The target is a DUF6924 domain-containing protein from Micromonosporaceae.

Target sequence: MDDGIWDQDSDASLVIRTDFSRSQEWEEIQVAIAEPQTKEGFTAFVAFVDDRAFENITPPQLVEMVPADSDHAVAFLVDEETLTHPDRPILVVNLDDEDDEDDEDEDDEDDDEQGQGPQYSATFRVVPSEMWSVQNNLTIANMDWEDFAENVDGDGIFRGFK

Starting binder sequence: RRLSKRERRRERMIEKIIKVAKEKLDEDEYEKVVDVLYNPPDNPEERSENPSSPFQFVLKEIQK

This is the structural model for those sequences.
């Protein structure tokens, strides 16, 4: 796997192409992602990865590739659903391990409910016009994963806050 | 106390934002950026759109 795409000095989030059969749609989604949004002209700060080595990569496979010292909050996958669905829902991948502490000093056993493994959403989808909100706010730590994951529509697509 | 990976990212990004804002903005704009970082609105819609023009400038500088 090519680890060079994880630039430690850049806060741009990766947008990774995984479907290589729809080149025109891939070109169009890049334009849509880069468009300024709102009166303030907010944009998502991204780097596009157009490398066939990532064809059909899944979120768990991507997470395994992330360098241990990486500080990226989120990555974006552009897959077949993105390029064929009319709303162009981009797959958002959580790169933070929720409740994953690097140090094992947590000896608190007062709560016996920890046997329910967390079934946190490891992904959700976002429309291109709201990608700035997801990317900006997660990357600068202004908001948390749950702020977006808990506000998706019934189809799992984040289309903005109400 | 040990911080989670997410908490360490938050601290690093706050430090980075403050450093760039201090270097690139005048005092009034700097104070606005710091205020947004430590006193964000409670409403998610307002919070997501709260970065002002000076805050947007800092975000662009971070990518360089």
């Amino acid at each position: 796997m090519d680890d060079g795409i994880w630039d430690q000095d850049s806060d741009a989030s990766l947008v990774i192409r995984t479907d290589f059969s729809r080149s025109q749609e891939w070109e169009e989604i890049q334009v849509a992602i880069a468009e300024p949004q709102t009166k303030e002209g907010f944009t998502a700060f991204v780097a596009f990865v157009d490398d066939r080595a990532f064809e059909n990569i899944t979120p768990p496979q991507l997470v395994e590739m992330v360098p241990a010292d990486s500080d990226h909050a989120v990555a974006f996958l552009v897959d077949e659903e993105t390029l064929t669905h009319p709303d162009r829902p981009i797959l958002v991948v959580n790169l933070d391990d929720e409740d994953d502490e690097d140090d094992e000093d947590e000896d608190d056993e007062d709560d016996d409910e920890q046997g329910q493994g967390p079934q946190y959403s490891a992904t959700f989808r976002v429309v291109p016009s709201e990608m700035w909100s997801v990317q900006n706010n997660l990357t600068i730590a202004n908001m948390d994963w749950e702020d977006f994951a808990e506000n998706v529509d019934g189809d799992g697509i984040f289309r903005g806050f109400k | 106390r040990r911080l989670s990976k997410r908490e360490r990212r938050r601290e690093r990004m706050i430090e980075k934002i403050i450093k760039v804002a201090k270097e690139k903005l005048d005092e009034d704009e700097y104070e606005k950026v710091v205020d947004v970082l430590y006193n964000p609105p409670d409403n998610p819609e307002e919070r997501s759109e709260n970065p002002s023009s000076p805050f947007q400038f800092v975000l662009k500088e971070i990518q360089k």

All structures and binding effects described here come from computation, and none has been measured.

In the Arg10Asp mutant, the binder's predicted hold on the target is weaker. Arg10, in the binder's first helix, lies against target Ala141, and with aspartate there the complex has no reliable pose. A short, negative side chain is probably a poor substitute on so acidic a target.

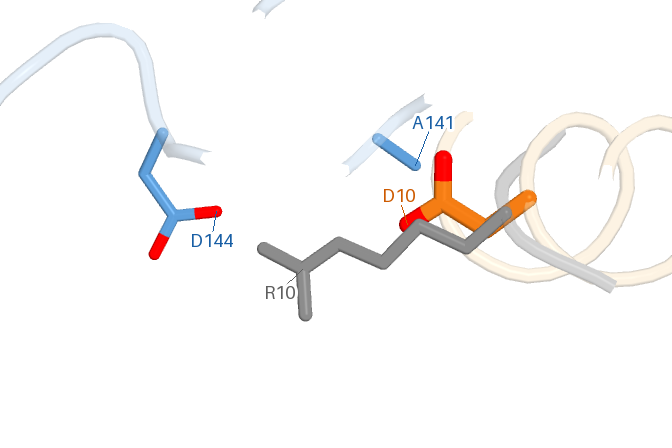
Arg10Asp near target Ala141 and Asp144, with the old side chain in gray, the new one in orange and target residues in blue. The close-ups each come from a single predicted structure, whose polar contacts are dashed; the text follows the consensus of the predictions, so the two can differ.

With Lys5Arg+Pro40Ala+Glu45Ala in place, the target is predicted to be engaged about as well as by the parent sequence. Arg5 finds a hydrogen bond to the backbone of target Ser70, where lysine had no steady partner. The binder's loop residue 40 gives up a faint touch on target Asn142, and its Met13 leaves target Asp11. Ala45, in the third helix, still meets target Phe161, so that contact does not need glutamate.

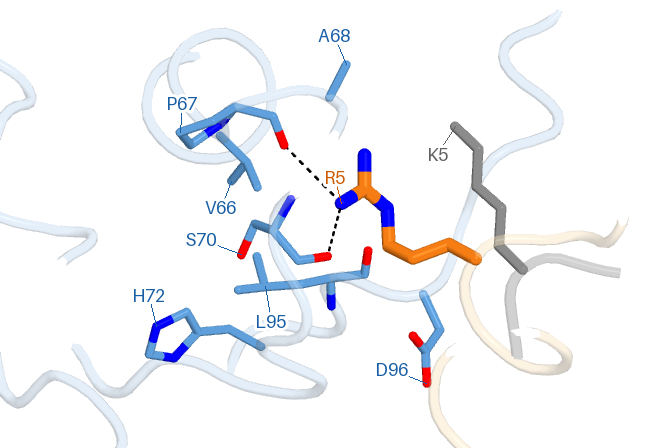
Lys5Arg beside target Ser70, His72, Leu95 and Asp96.

Applied to this binder, Glu45Arg+Lys64Gln is predicted to be roughly neutral. Arg45 keeps the packing against target Phe161 and adds a hydrogen bond to its backbone, while the binder's terminal residue 64 stays clear of the target either way. Position 45 seems to accept even a reversal of charge.

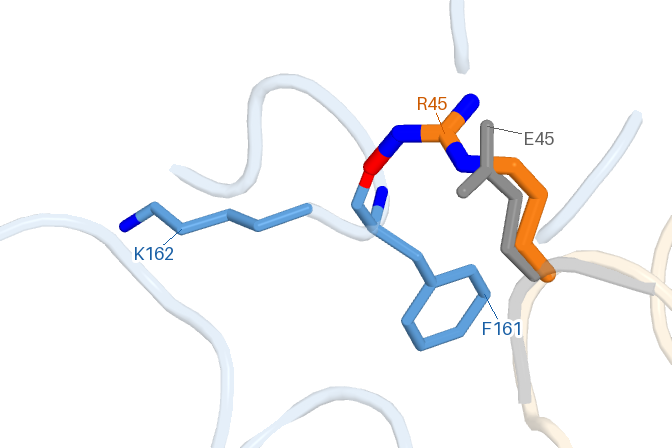
Glu45Arg with target Phe161 and Lys162.

The Arg10Ala+Pro40Tyr+Glu45Leu mutant has a weaker computed hold on the target. No dependable pose emerges to show what replaces the old contacts with target Ala141, Asn142 and Phe161. Since binder position 45 has been tolerant, I suspect the loss of Arg10, though the bulky tyrosine in the loop could contribute.

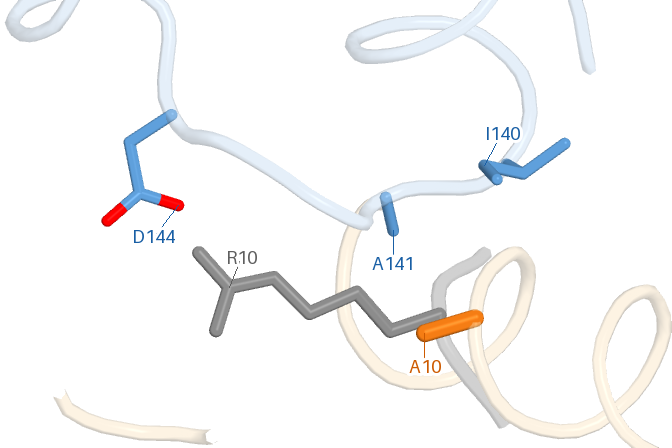
Arg10Ala near target Ile140, Ala141 and Asp144.

With Arg8Ile+Arg9Ile+Pro44Leu, modelled binding is about level with the parent sequence. Binder position 8 makes no steady contact in either form. Ile9 still rests on target Asp71, but loses arginine's salt bridge to Asp96, its hydrogen bond to the Leu138 backbone and its packing on Ala73. Meanwhile binder Leu44 reaches beyond target Phe161 to Met143 and Asp147. A loss in the first helix may be offsetting a gain in the third.

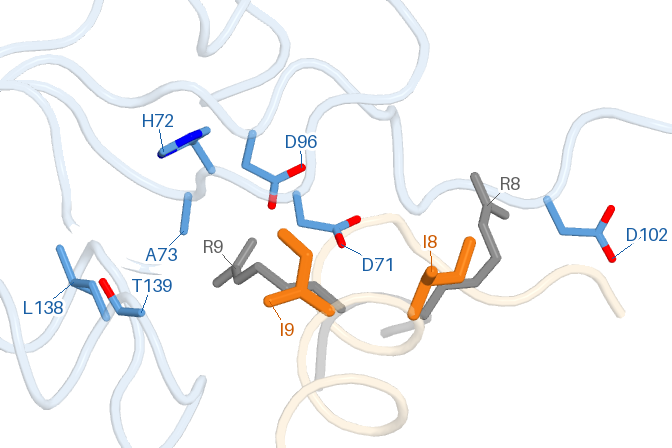
Arg9Ile and Arg8Ile with target Asp71, Ala73, Asp96 and Leu138.

Ile17Ala+Phe55Met+Leu59Glu is predicted to be detrimental to binding, and the binder's placement becomes uncertain. In the parent sequence, Phe55 covers target Ile140 and Leu59 covers target Phe45, so these mutations trade a ring for a flexible chain and put a charge by an aromatic face. Ile17 has no steady target contact but may support the binder's fold. Any of them could be responsible.

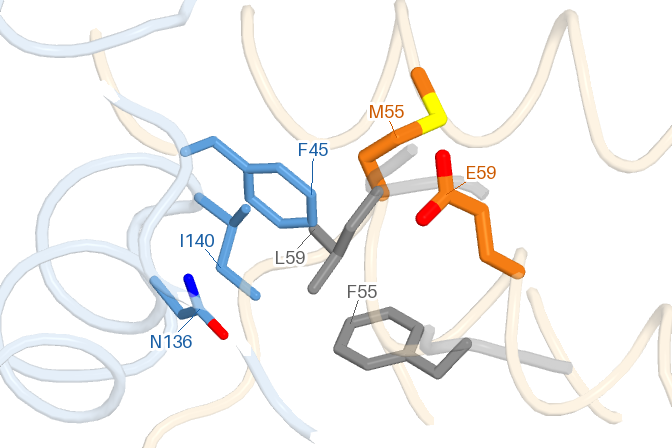
Phe55Met and Leu59Glu, laid onto the parent sequence's pose, near target Phe45, Asn136 and Ile140.

In the Lys5Arg+Arg10Gln+Arg47Glu mutant, the predicted hold is weaker, with no well-defined complex. Lys5Arg was tolerated earlier, which points toward the other mutations. Binder Arg47 normally hydrogen bonds to target Asn142 and packs against it and Met143. Replacing both Arg47 and Arg10 strips positive charge from around an acidic stretch of the target.

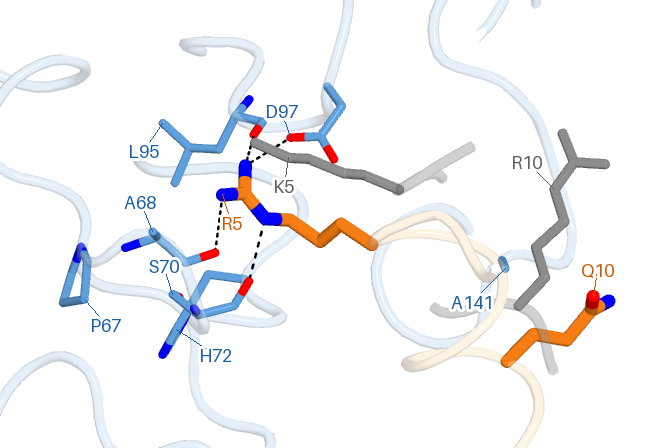
Lys5Arg and Arg10Gln with target Ser70, His72, Leu95 and Ala141.

With Arg10Tyr+Ile17Phe+Pro44Ala, the target is expected to be engaged less well than by the parent sequence. The model cannot place this mutant with confidence. It changes the binder residues facing target Ala141 and Phe161 and enlarges position 17, so the causes are entangled, but once again Arg10 is missing.

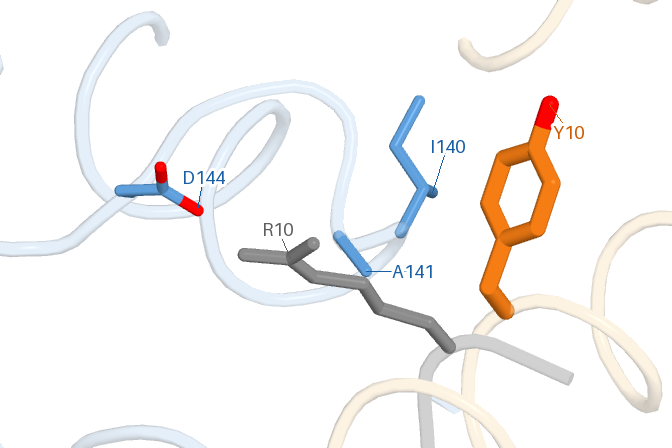
Arg10Tyr near target Ile140, Ala141 and Asp144.

Arg9Gly+Ser48Ile+Leu59Arg is predicted to harm binding, and it too leaves the pose unresolved. Glycine removes the binder's salt bridge to target Asp96 and may loosen the first helix. Binder Ser48 sits close against target Asn137, Met143 and Phe161, where a branched isoleucine might not fit, and Arg59 replaces the leucine on target Phe45.

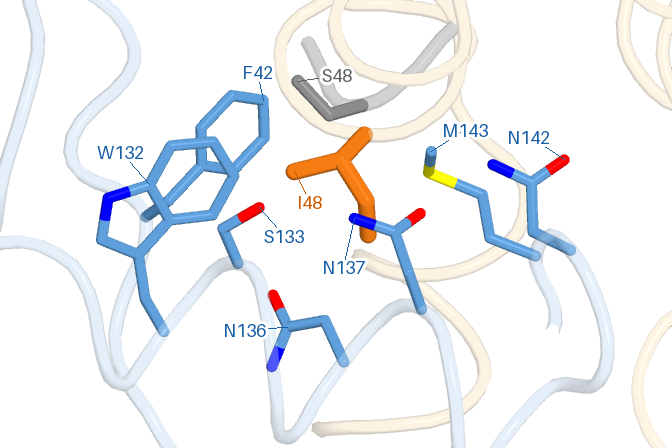
Ser48Ile, laid onto the parent sequence's pose, among target Ser133, Asn137, Asn142 and Met143.

In the Ser53Ala+Gln56Asn mutant, the binder's predicted hold is stronger. Both positions are in the third helix. Ala53 packs against target Phe42, where serine made no steady contact. Asn56 keeps glutamine's contact with Phe42, adds target Phe45 and hydrogen bonds to target Asn136. A methyl group and a shorter amide seem to let the helix settle against these rings, though their shares cannot be separated. Farther off, binder Lys5 now meets target Asp71, and binder Arg6 bonds to the backbone of target Met143. This mutant becomes the parent sequence.

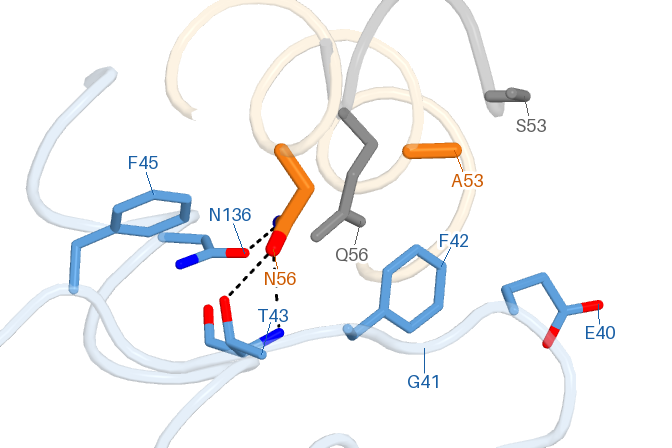
Gln56Asn and Ser53Ala with target Phe42, Phe45 and Asn136.

With Arg12Gln+Glu45Ile+Lys60His, computed binding falls below that of the new parent sequence. Binder Arg12 forms salt bridges with target Asp11 and Asp71, whereas glutamine only grazes Asp71. The binder's Arg6 and Arg9 lose contacts as well. Ile45 sits more fully on target Phe161, and His60 brushes target Phe45 where lysine brushed Gly41, but these evidently do not compensate.

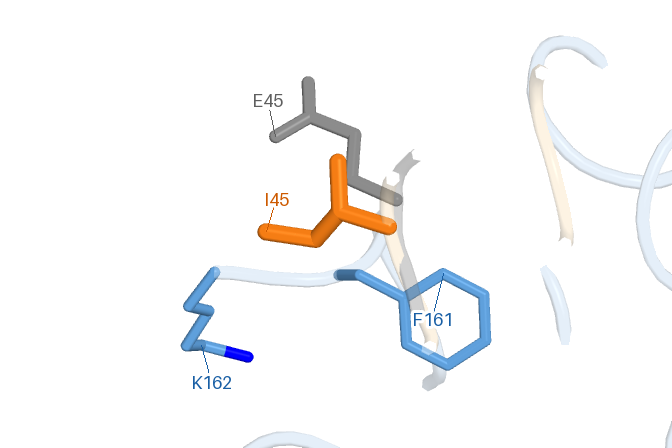
Glu45Ile with target Phe161 and Lys162.

Phe55Tyr is predicted to be about neutral for binding. The binder's ring stays on target Asn136 and Ile140, and the new hydroxyl allows hydrogen bonds to target Gln135 and the Asp11 backbone, while binder Arg6 loses its bond to target Met143. The added bonds may only repay the cost of taking the hydroxyl out of water. Phe55 is retained.

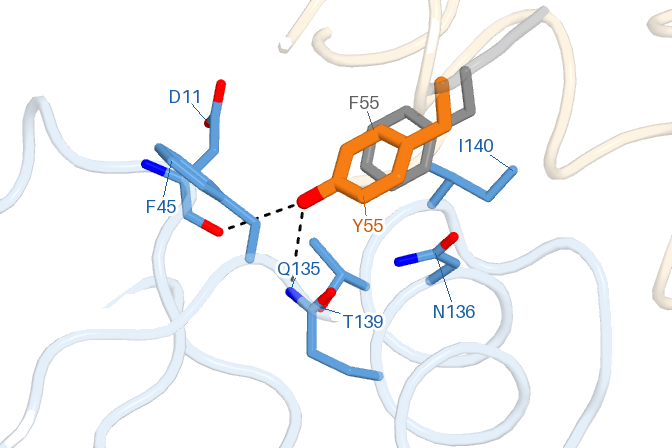
Phe55Tyr among target Asp11, Gln135, Asn136 and Ile140.

In the Arg12Gln mutant, the modelled hold is weaker. The salt bridges to target Asp11 and Asp71 disappear, and binder Leu59 gains a contact with target Ile140. As before, binder Arg6 lets go of target Ala141 and Met143, and binder Arg9 stops packing on target Asp71. This mutation alone is therefore enough to reproduce the earlier decline, and it suggests that Arg12 helps position the whole first helix.

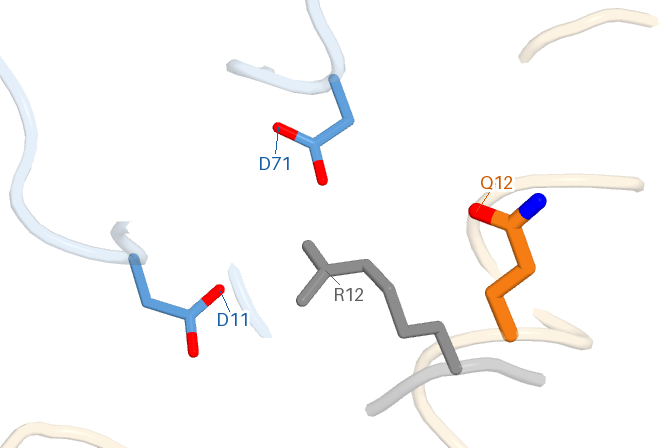
Arg12Gln facing target Asp11 and Asp71.

With Arg10Leu in place, the target is predicted to be engaged worse than by the parent sequence, and no convincing pose remains. In this parent sequence, Arg10 hydrogen bonds to the backbone of target Ile140 as well as packing on Ala141. Leucine offers neither a donor nor a charge, so hydrophobic bulk alone appears insufficient.

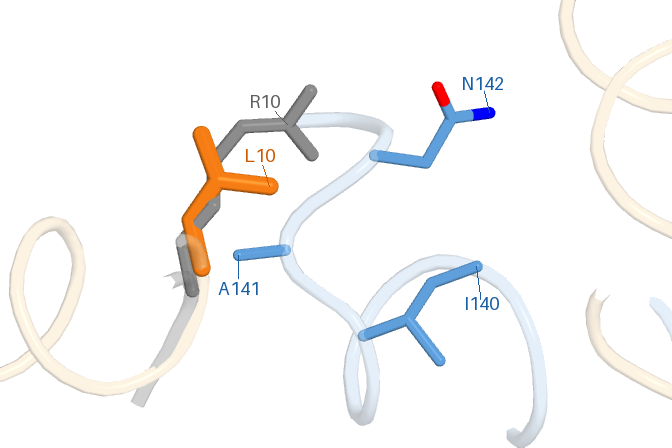
Arg10Leu near target Ile140, Ala141 and Asn142.

Arg10Tyr+Lys60Leu is likewise expected to be detrimental, with the binding mode left in doubt. Binder Lys60 only skims target Gly41, making Arg10 the likelier cause. Glutamine and tyrosine can both donate hydrogen bonds, yet neither has sustained binding in these combinations, which hints that arginine's reach and charge matter too.

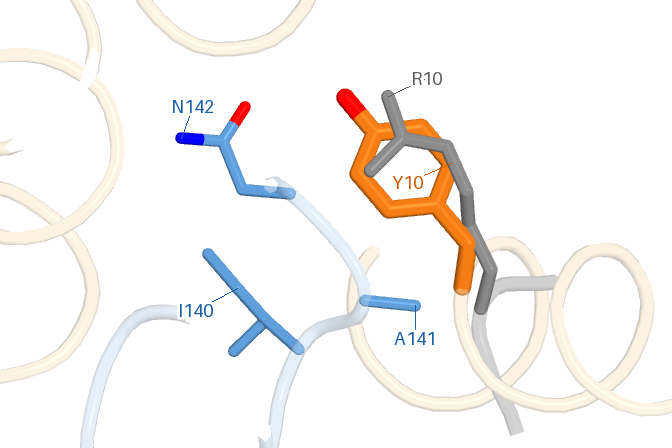
Arg10Tyr beside target Ile140, Ala141 and Asn142.

In the Ile17Leu+Pro40Gly+Ser52Ala mutant, the predicted hold is far weaker, and the model finds no trustworthy arrangement. Binder Ile17 and Pro40 have only glancing contacts with target Ile140 and Asn142, but binder Ser52 hydrogen bonds to target Asn137, which alanine's side chain cannot do. That loss is a plausible cause, although a more flexible loop or altered packing within the binder could add to it.

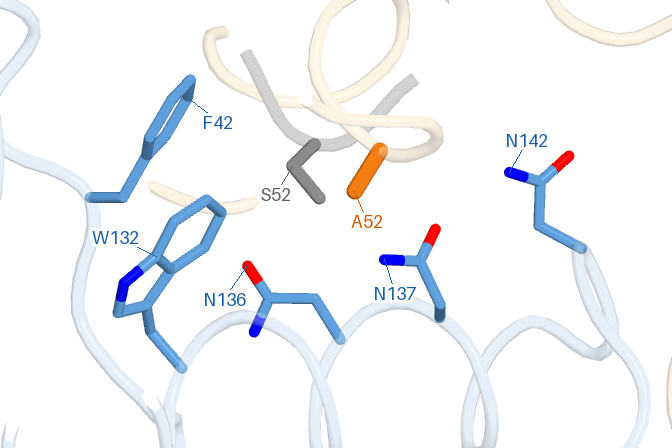
Ser52Ala among target Phe42, Trp132, Asn136 and Asn137.

With Arg6Leu+Arg12His, modelled engagement is poorer than with the parent sequence. Binder Arg6 packs on target Ala141, bonds to the Met143 backbone and pairs with Asp144, while leucine merely skirts that area. His12 loses the salt bridges to target Asp11 and Asp71. Binder Arg9 picks up a salt bridge to Asp71, but binder Lys5 comes away from target Asp71 and Leu95. The first helix again seems to depend on long, positive side chains.

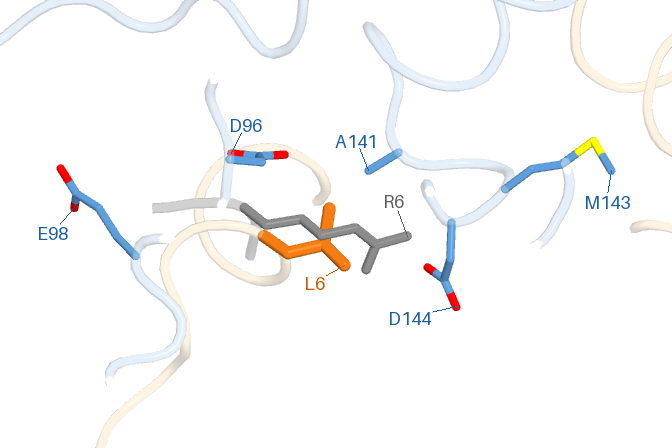
Arg6Leu near target Asp96, Ala141, Met143 and Asp144.

Applied to this binder, Pro44Leu+Glu49Tyr+Leu59Gln is predicted to be beneficial. Leu44 again extends from target Phe161 to Met143 and Asp147. Tyr49 spreads over target Thr38, Phe42 and Trp132, where glutamate met only Phe42, and a ring should suit that aromatic patch better than a carboxylate. Gln59 stays on target Phe45 while hydrogen bonding to Asp11. Elsewhere, binder Ser52 gains a bond to target Asn136, and binder Arg10 loses its bond to target Ile140. No mutation can be credited individually, and all are carried into the parent sequence.

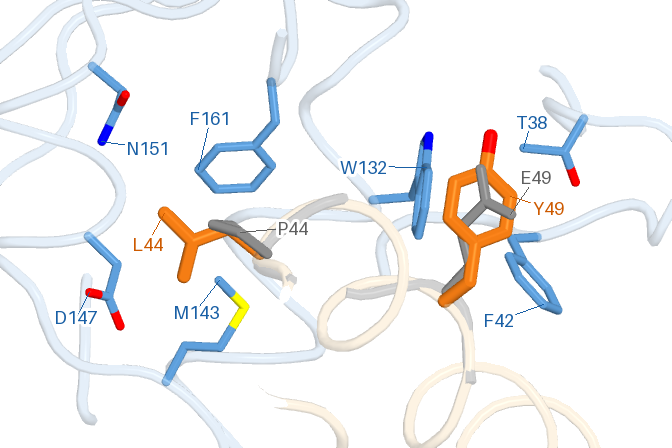
Glu49Tyr and Pro44Leu with target Thr38, Phe42, Trp132, Met143, Asp147 and Phe161.

In the Pro51Gly mutant, the binder's predicted hold is far stronger, and the mutation is kept. Proline packed against target Asn142, whereas glycine only lightly touches Asn137, Ile140 and Asn142, so its own contacts do not explain the gain. Removing a rigid ring from the third helix may let its neighbors seat more closely. Consistent with that, binder Ser48 gains a hydrogen bond to target Ser133, and binder Glu45 and Arg47 pack against target Phe161 and Asn142, respectively, although binder Met13 and Lys16 lose some packing.

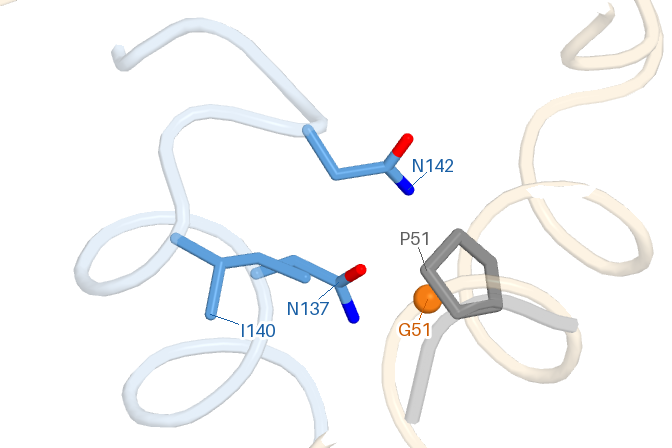
Pro51Gly beside target Asn137, Ile140 and Asn142.

The best design is thus Pro44Leu+Glu49Tyr+Pro51Gly+Ser53Ala+Gln56Asn+Leu59Gln, which has a confidently modelled interface and is predicted to bind far better than the starting binder.

Final binder sequence: RRLSKRERRRERMIEKIIKVAKEKLDEDEYEKVVDVLYNPPDNLEERSYNGSAPFNFVQKEIQK

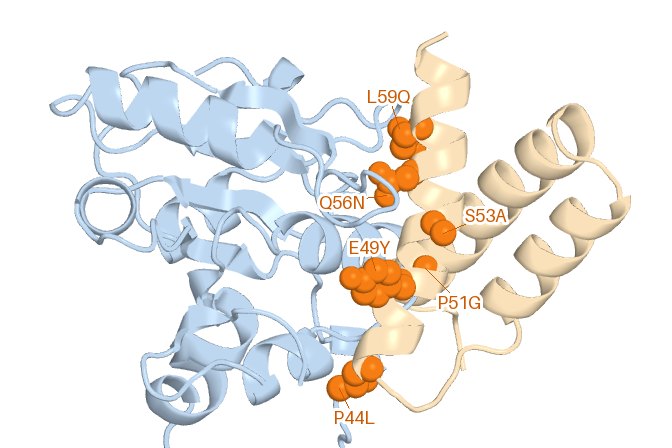
The final complex, with the target in pale blue, the binder in pale orange and side chains that differ from the start as orange spheres.

The predictions favor a binder whose first helix is rich in positive charge. The evidence is clearest for Arg10 against target Ala141 and Arg12 between target Asp11 and Asp71, since single mutations at either weaken predicted binding. Binder Arg6 and Arg9 add salt bridges to target Asp144 and Asp96, and Lys16 pairs with target Asp11.

On the binder's third helix, they favor nonpolar packing around small side chains, although much of this evidence comes from combined mutations. Leu44 covers target Met143 and Phe161, Tyr49 covers target Phe42 and Trp132, and either phenylalanine or tyrosine at 55 covers target Ile140. Between them, the binder does best with Arg47 at target Asn142, glycine at 51, alanine at 53, and serines at 48 and 52 bonding to target Ser133, Asn136 and Asn137. Neutral amides at 56 and 59 lie on target Phe45 while reaching Asn136 and Asp11. Binder position 45 appears permissive. The predictions argue against replacing Arg10 or Arg12 and against proline at 51, and more tentatively against bulk at 48, losing the hydroxyl at 52 or placing a charge at 59.